Side-chain replacements in an antibody Fv against GlpE

The binder, an antibody Fv, covers a surface of the bacterial thiosulfate sulfurtransferase GlpE made up of short strands, the loops beside them and parts of the neighboring helices. All structures and binding outcomes here are computed predictions, and none has been measured.

Target sequence: MAKNHSPRFLEIVNSAKSRVPECTVQDVKSRRDKGEEFILIDVREDKEFNKGRIPGAIHLGKGIIERDVEQLVPDTSTLLILYCGGGFRSALAADNLQTMGYTNVISMDGGFSGWKSADYEIETE

Starting design: VH: QVQLVQSGAEVKKPGSSVKVSCKASGYTFTFLTISWVRQAPGQGLEYLGYIYPRSGNTNYNDKFKGRVTITADKSTSTAYMELSSLRSEDTAVYYCARLVLLGTGGYRAVWGQGTMVTVSS VL: DVVMTQSPLSLPVTLGQPASISCRSSQSVNERYANLLLYWFQQRPGQSPRRLIYKASKLDSGVPDRFSGSGSGTDFTLKISRVEAEDVGVYYCMQLHKGQLTFGQGTKLEIK

Predicted structure:
């Protein structure tokens, strides 16, 4: 079910999307299948991540990712692919990481919902 | 099959430099970092640094005070580690490794066979 | 600077008996992330090291299920439920902290 987002929220998301490279769930699947190294980051809330996630994703919630990302990924050139439920929260987070000097950050459009709709493997443990 | 094959053993004098090569095969070289780790005789493992071949970006252990330089040649799928101003305590086996730390896949870590570097007068 | 302290440094074990190796980090990362950053390696005599465990508890491909890893925060443990002759070697923990890789001193496992 698509959510009705407020107009002001959509304004900042669309602004962020104009600055942030995006990819599809199929692109992420393809990169995984080809063995490309990247860090997949789930920016959803704790309860969402705990119920299920893309296999191999690490969890850095949207509210804390700017504070915590350097602990895990100090090399600012590392390929980061961020996802959330649909691709909005992750676009905002990616925009902020670019401002922090991360030069290779991509937001996965379609998010976890798109991943599940493609019937790709999920991790629940 | 994934392999990291290193250059042969070297004997060096103090004050000189050594450059060890690490040729990767069996995977796409630009996709994964290559780390360098050494082991002095009878001692444990010590991190030197890594390179991400796609970008050329490196990370070094500060202990070596800028004596280590790590490079990669994408056209030959080969990483290099150069250690300058050699001292007798640099005598060690030097390994390259594809460690796969925070990556998204279930890729195996792979180590090279090691290169013995002996520093003696 | 991070220091990884292993205990014991020498571990003689009777074949078929359990073995346990502890590893303590001098610096705490956020407890939420600590497990993502902790790894175990095995080095058999005369061989290159190999990764046994990543993310503190996940077994690498081809590692027998008699190996297990546990722990969080600053304290981590590698266990072997029944030691076999092929398990002889040196075991290292390693922590990734702010881009730096720090190994413990190693624990030499020997058969009595």
């Amino acid at each position: 079910m698509a959510k009705n987002h407020s107009p002001r929220f959509l304004e900042i998301v669309n602004s962020a999307k104009s600055r942030v490279p995006e990819c599809t769930v199929q692109d992420v699947k393809s990169r995984r299948d080809k063995g490309e190294e990247f860090i997949l980051i789930d920016v959803r809330e704790d309860k969402e991540f705990n119920k299920g996630r893309i296999p191999g994703a690490i969890h850095l919630g949207k509210g804390i990712i700017e504070r915590d990302v350097e602990q895990l990924v100090p090399d600012t050139s590392t390929l980061l692919i961020l996802y959330c439920g649909g691709g909005f929260r992750s676009a905002l987070a990616a925009d902020n990481l670019q401002t922090m000097g991360y030069t290779n950050v991509i937001s996965m459009d379609g998010g976890f919902s798109g991943w599940k709709s493609a019937d790709y493997e999920i991790e629940t443990e | 099959q994934v392999q990291l094959v290193q250059s042969g053993a070297e004997v060096k004098k103090p004050g000189s430099s050594v450059k060890v090569s690490c040729k990767a095969s069996g995977y796409t070289f630009t996709f994964l970092t290559i780390s360098w780790v050494r082991q002095a005789p009878g001692q444990g493992l010590e991190y030197l640094g890594y390179i991400y071949p796609r970008s050329g970006n490196t990370n070094y252990n500060d202990k070596f005070k800028g004596r280590v330089t790590i490079t990669a040649d994408k056209s030959t799928s080969t990483a290099y580690m150069e250690l300058s101003s050699l001292r007798s305590e640099d005598t060690a086996v030097y390994y390259c490794a594809r460690l796969v730390l925070l990556g998204t896949g279930g890729y195996r870590a792979v180590w090279g066979q090691g290169t013995m570097v002996t520093v003696s007068s | 600077d991070v220091v990884m302290t292993q205990s014991p440094l020498s571990l003689p074990v009777t074949l078929g008996q359990p073995a346990s190796i502890s590893c303590r980090s001098s610096q705490s990362v956020n407890e939420r992330y600590a497990n993502l950053l902790l790894y175990w390696f095995q080095q058999r005599p005369g061989q290159s090291p190999r990764r046994l465990i990543y993310k503190a508890s996940k077994l690498d491909s081809g590692v027998p299920d008699r190996f297990s890893g546990s722990g969080s925060g600053t304290d981590f443990t590698l266990k072997i439920s029944r030691v076999e002759a092929e398990d002889v070697g040196v075991y290292y923990c390693m922590q990734l902290h702010k881009g730096q890789l720090t190994f413990g001193q190693g624990t030499k496992l020997e058969i009595k």

Residues are numbered sequentially along each chain, not by an antibody scheme. Each mutant is made from and compared with the working design, the best so far. Initially this is the starting design, which cannot be placed reliably on the target.

Heavy-chain G103->M + light-chain R32->S is predicted to weaken binding. The pair adds bulk to CDR-H3 and removes a positive charge from CDR-L1. The pose stays uncertain, and the two effects cannot be separated.

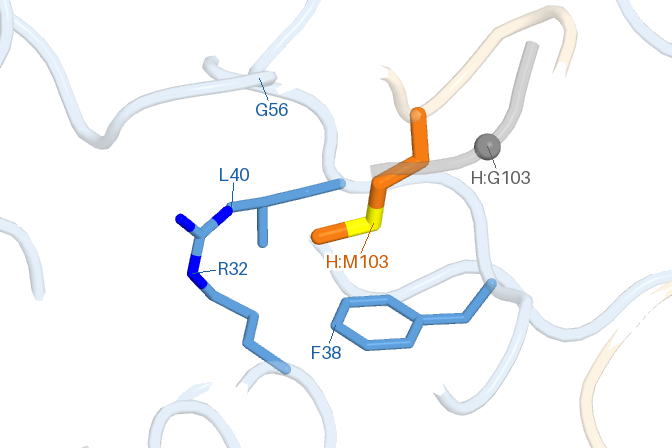
Heavy-chain G103->M, with the old residue in gray, the new one in orange, and target R32, F38, L40 and G56 in blue. The close-ups each come from a single predicted structure, whose polar contacts are dashed; only those that persist from model to model count as bonds in the text.

Light-chain Y33->W, in CDR-L1, is also predicted to weaken binding. The ring grows and loses its hydroxyl, but neither version docks clearly enough for contacts to explain the result.

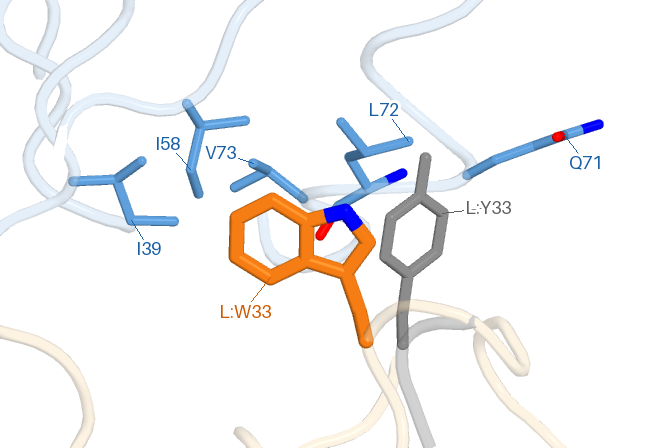
Light-chain Y33->W with target I39, I58, Q71, L72 and V73.

With light-chain Y33->M, predicted binding is again weaker. A flexible, nonpolar side chain takes the place of the ring, and the binder's position remains unresolved.

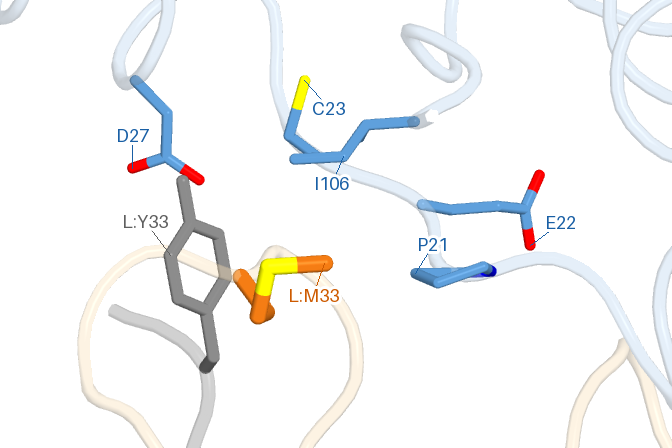
Light-chain Y33->M with target P21, E22, C23, D27 and I106.

Heavy-chain F31->T + light-chain L37->F is expected to weaken binding. CDR-H1 loses an aromatic ring while CDR-L1 gains one, and no dependable pose shows which change matters.

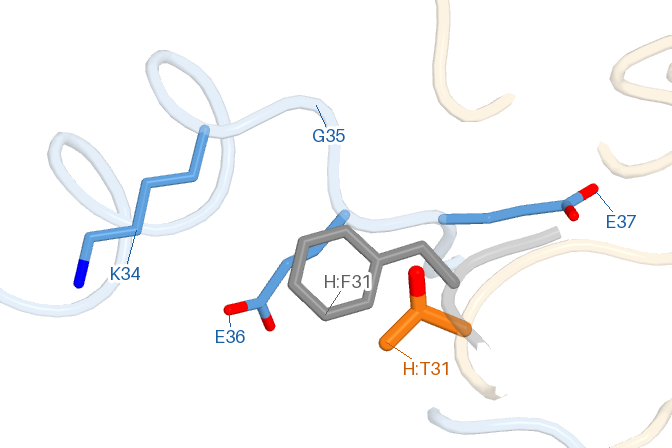
Heavy-chain F31->T with target K34, G35, E36 and E37.

In CDR-H2, heavy-chain S55->L weakens predicted binding. Leucine is larger than serine and lacks its hydrogen-bonding hydroxyl, though the complex is too uncertain to identify a lost contact.

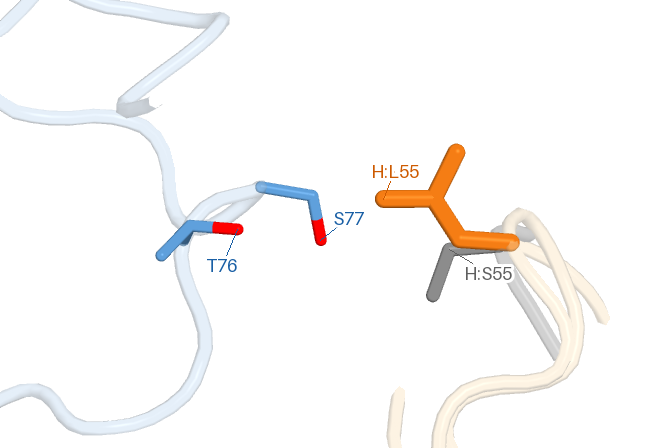
Heavy-chain S55->L with target T76 and S77.

Light-chain N30->R is predicted to weaken binding. It puts a long, positively charged side chain into CDR-L1 without settling the binder on the target.

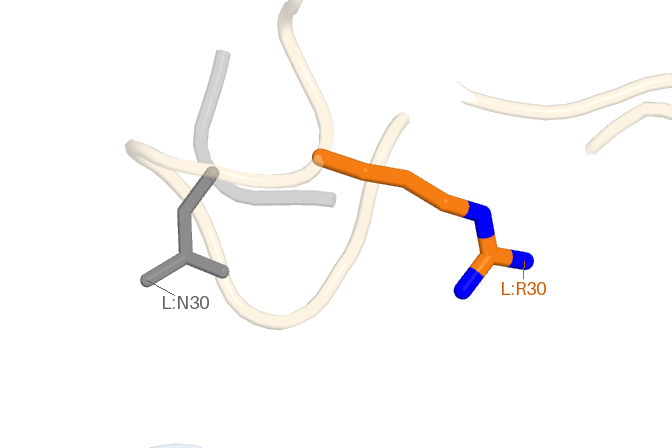
Light-chain N30->R, with no target residue near enough to be drawn.

For heavy-chain T33->I + light-chain Y33->R, the prediction is weaker binding. CDR-H1 becomes more hydrophobic and CDR-L1 trades a ring for a charge, with no trustworthy contacts before or after.

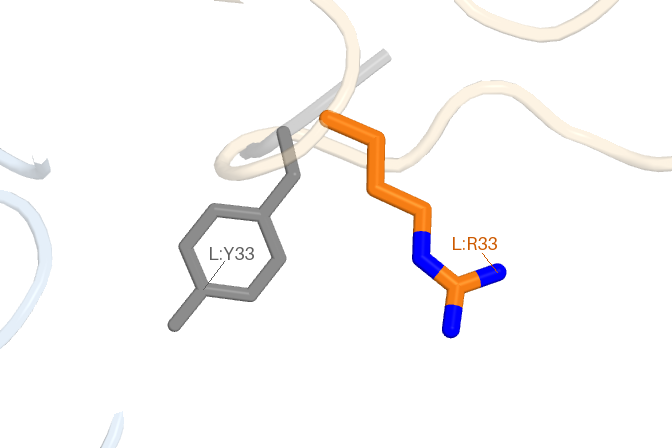
Light-chain Y33->R, with no target residue near enough to be drawn.

Heavy-chain N57->L is likewise predicted to weaken binding. A polar amide in CDR-H2 becomes a hydrocarbon of similar size, and the docking remains ambiguous. The starting design is still the working design.

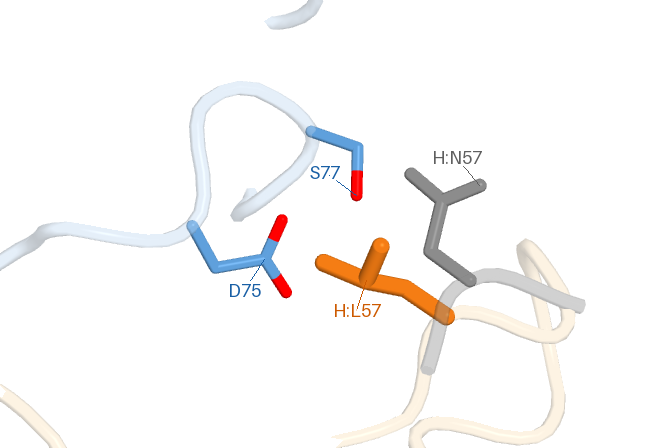
Heavy-chain N57->L with target D75 and S77.

Heavy-chain T104->V, in CDR-H3, is predicted to strengthen binding greatly and is carried forward. The binder now takes a well-defined pose, in which the valine rests against target F38 and G56 and forms a backbone-to-backbone hydrogen bond with F38. Valine has nearly the shape of threonine, with a methyl in place of the hydroxyl. Either residue could supply the backbone bond, so the gain probably comes from presenting a nonpolar group to a patch where a hydroxyl would be costly to bury.

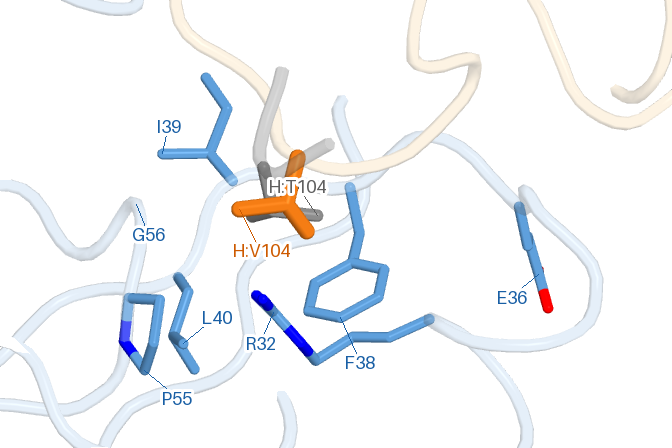
Heavy-chain T104->V with target R32, F38, L40, G56 and their neighbors.

At the next position, heavy-chain G105->M is predicted to weaken binding severely. The glycine only grazes target G35, E36 and E37, yet with methionine the defined pose is lost. There may be no room for a side chain beside this target loop, or CDR-H3 may need a backbone shape that glycine adopts most easily.

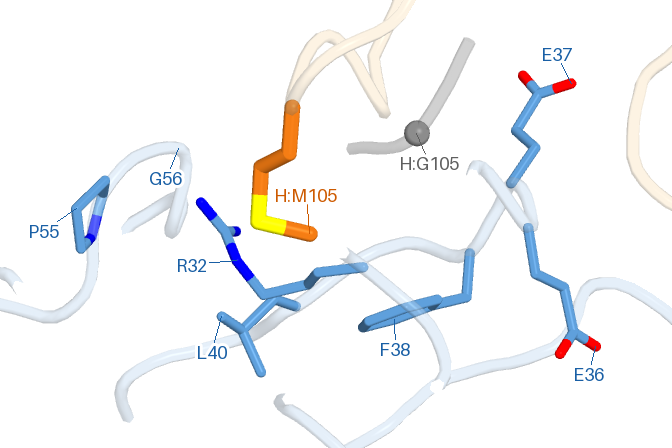
Heavy-chain G105->M, overlaid on the earlier pose, with target R32, E36, E37, F38 and their neighbors.

Heavy-chain Y52->Q strengthens predicted binding and joins the working design. The CDR-H2 tyrosine makes only glancing contact with target E37, and the smaller, more flexible glutamine has no consistent partner in this mutant. The contacts therefore do not explain the gain.

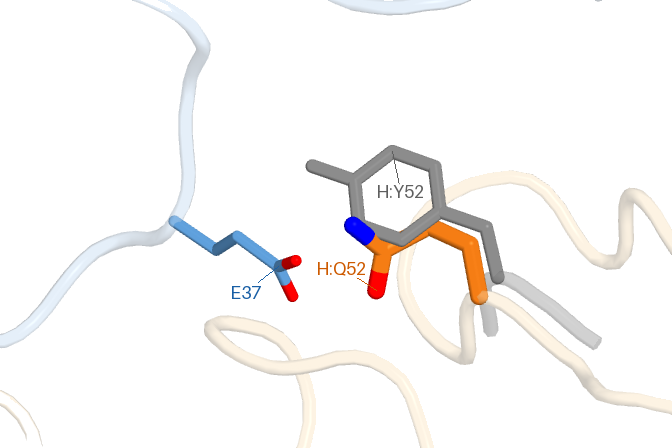
Heavy-chain Y52->Q with target E37.

Heavy-chain R54->D, also in CDR-H2, is predicted to weaken binding. The arginine forms a salt bridge with target E36, whereas the aspartate holds no lasting contact. The hydrogen bond from heavy-chain T33 to target E37 disappears too. A negative charge is probably unwelcome beside these glutamates, and a new salt bridge between light-chain K58 and target E125 does not appear to compensate.

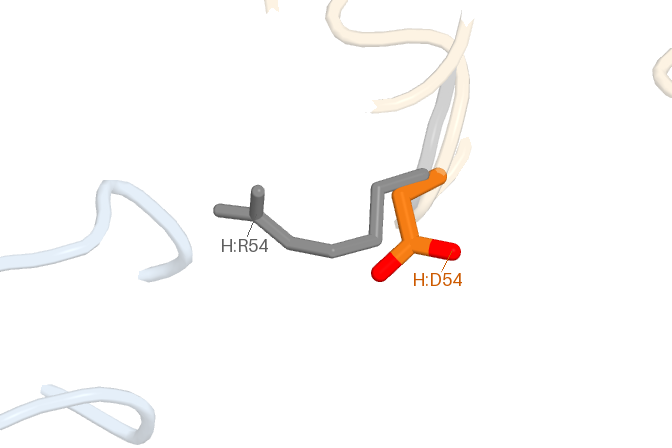
Heavy-chain R54->D, with no target residue near enough to be drawn.

Heavy-chain L32->H + heavy-chain Y107->S is predicted to strengthen binding, and both replacements are kept. In CDR-H1, histidine lies against target E37 as leucine does, and adds a hydrogen bond to the backbone of target G35. In CDR-H3, the tyrosine's packing against G35 is lost, and serine makes no stable contact. A polar bond may suit this loop better than a bulky ring, but neither replacement is tested alone, so the gain belongs to the pair.

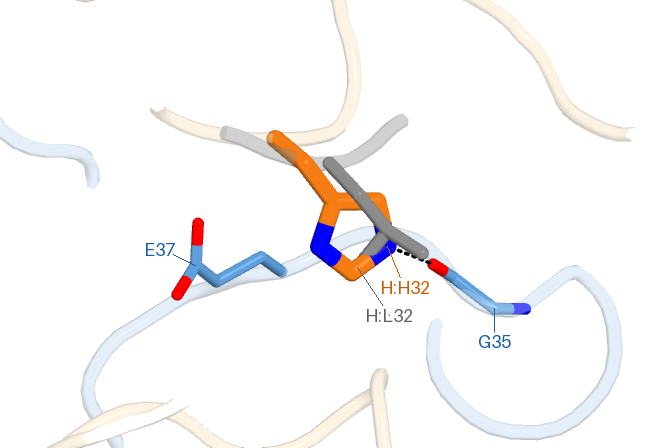
Heavy-chain L32->H with target G35 and E37.

With light-chain Y33->N + light-chain G99->A, binding is predicted to weaken. The tyrosine lies against target L60, D68 and L72 and hydrogen-bonds to D68, while the shorter asparagine merely brushes target H59, L60 and L72. Light-chain L36 also loses its contact with target L72. In exchange, the CDR-L3 alanine meets target P74 more fully than glycine does, light-chain K55 hydrogen-bonds to the backbone of target G56, and light-chain K58 forms a salt bridge with target E123. Loss of the ring plausibly outweighs these additions, although the alanine's own effect is unknown.

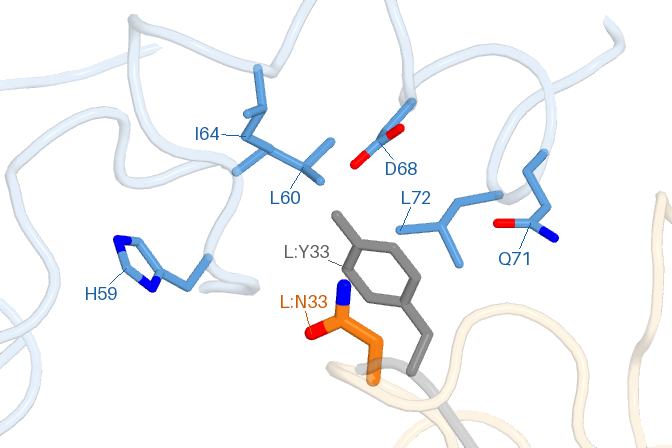
Light-chain Y33->N with target H59, L60, I64, D68, Q71 and L72.

Light-chain Y33->Q alone also weakens predicted binding. Glutamine still reaches target L72 but gives up the packing with L60 and D68 and the hydrogen bond to D68. Elsewhere, heavy-chain N57 loses its hydrogen bond to target D75. The site seems to prefer a ring tipped with a hydroxyl, which would also fit the tryptophan, methionine and arginine mutants, though those lack a reliable pose.

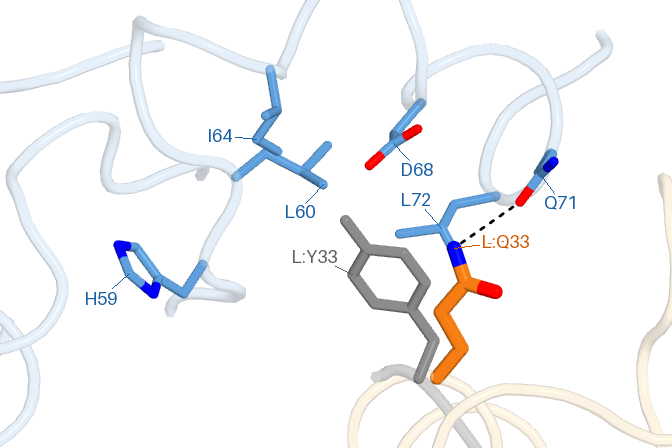
Light-chain Y33->Q with target H59, L60, I64, D68, Q71 and L72.

The best design overall carries heavy-chain L32->H + Y52->Q + T104->V + Y107->S, with the light chain unchanged. It is predicted to bind far more strongly than the starting design, through a confidently modelled interface. In this complex heavy-chain Q52 hydrogen-bonds to target S77 and T78, contacts that are not evident when the replacement first appears.

Final design: VH: QVQLVQSGAEVKKPGSSVKVSCKASGYTFTFHTISWVRQAPGQGLEYLGYIQPRSGNTNYNDKFKGRVTITADKSTSTAYMELSSLRSEDTAVYYCARLVLLGVGGSRAVWGQGTMVTVSS VL: DVVMTQSPLSLPVTLGQPASISCRSSQSVNERYANLLLYWFQQRPGQSPRRLIYKASKLDSGVPDRFSGSGSGTDFTLKISRVEAEDVGVYYCMQLHKGQLTFGQGTKLEIK

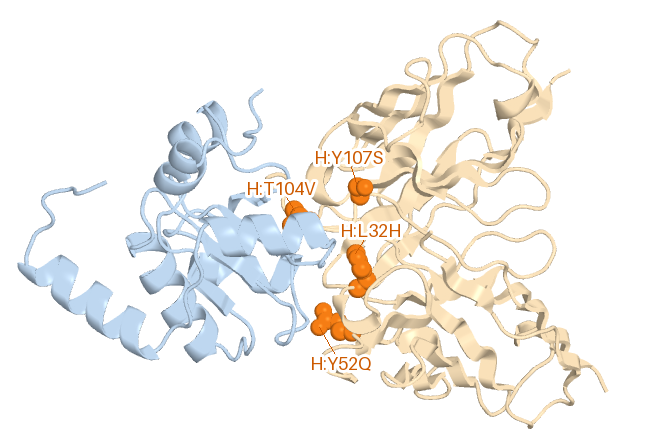
The final complex, with the target in pale blue, the binder in pale orange and the side chains that differ from the start as orange spheres.

The predictions favor, above all, a compact nonpolar side chain at heavy-chain 104, where valine nestles among target R32, F38, L40 and G56 and pairs with the F38 backbone. They also favor glycine beside it at heavy-chain 105. Along the acidic target loop from G35 to E37, the preferred arrangement has heavy-chain F31 for packing, heavy-chain H32 for a hydrogen bond, accompanied by a small serine at heavy-chain 107, and the positive charge of heavy-chain R54 opposite target E36.

Target D75, S77 and T78 are met by polar side chains, those of heavy-chain Y50, Q52, S55 and N57. The hydrophobic patch around target L72 takes heavy-chain L102 and light-chain L36 and L37, together with light-chain Y33, which also bonds to target D68. Several of these positions are never varied alone, so their roles rest mainly on the modelled contacts. The predictions argue against threonine at heavy-chain 104, bulk at heavy-chain 105, a negative charge at heavy-chain 54, leucine at heavy-chain 55 or 57, and giving up the tyrosine at light-chain 33.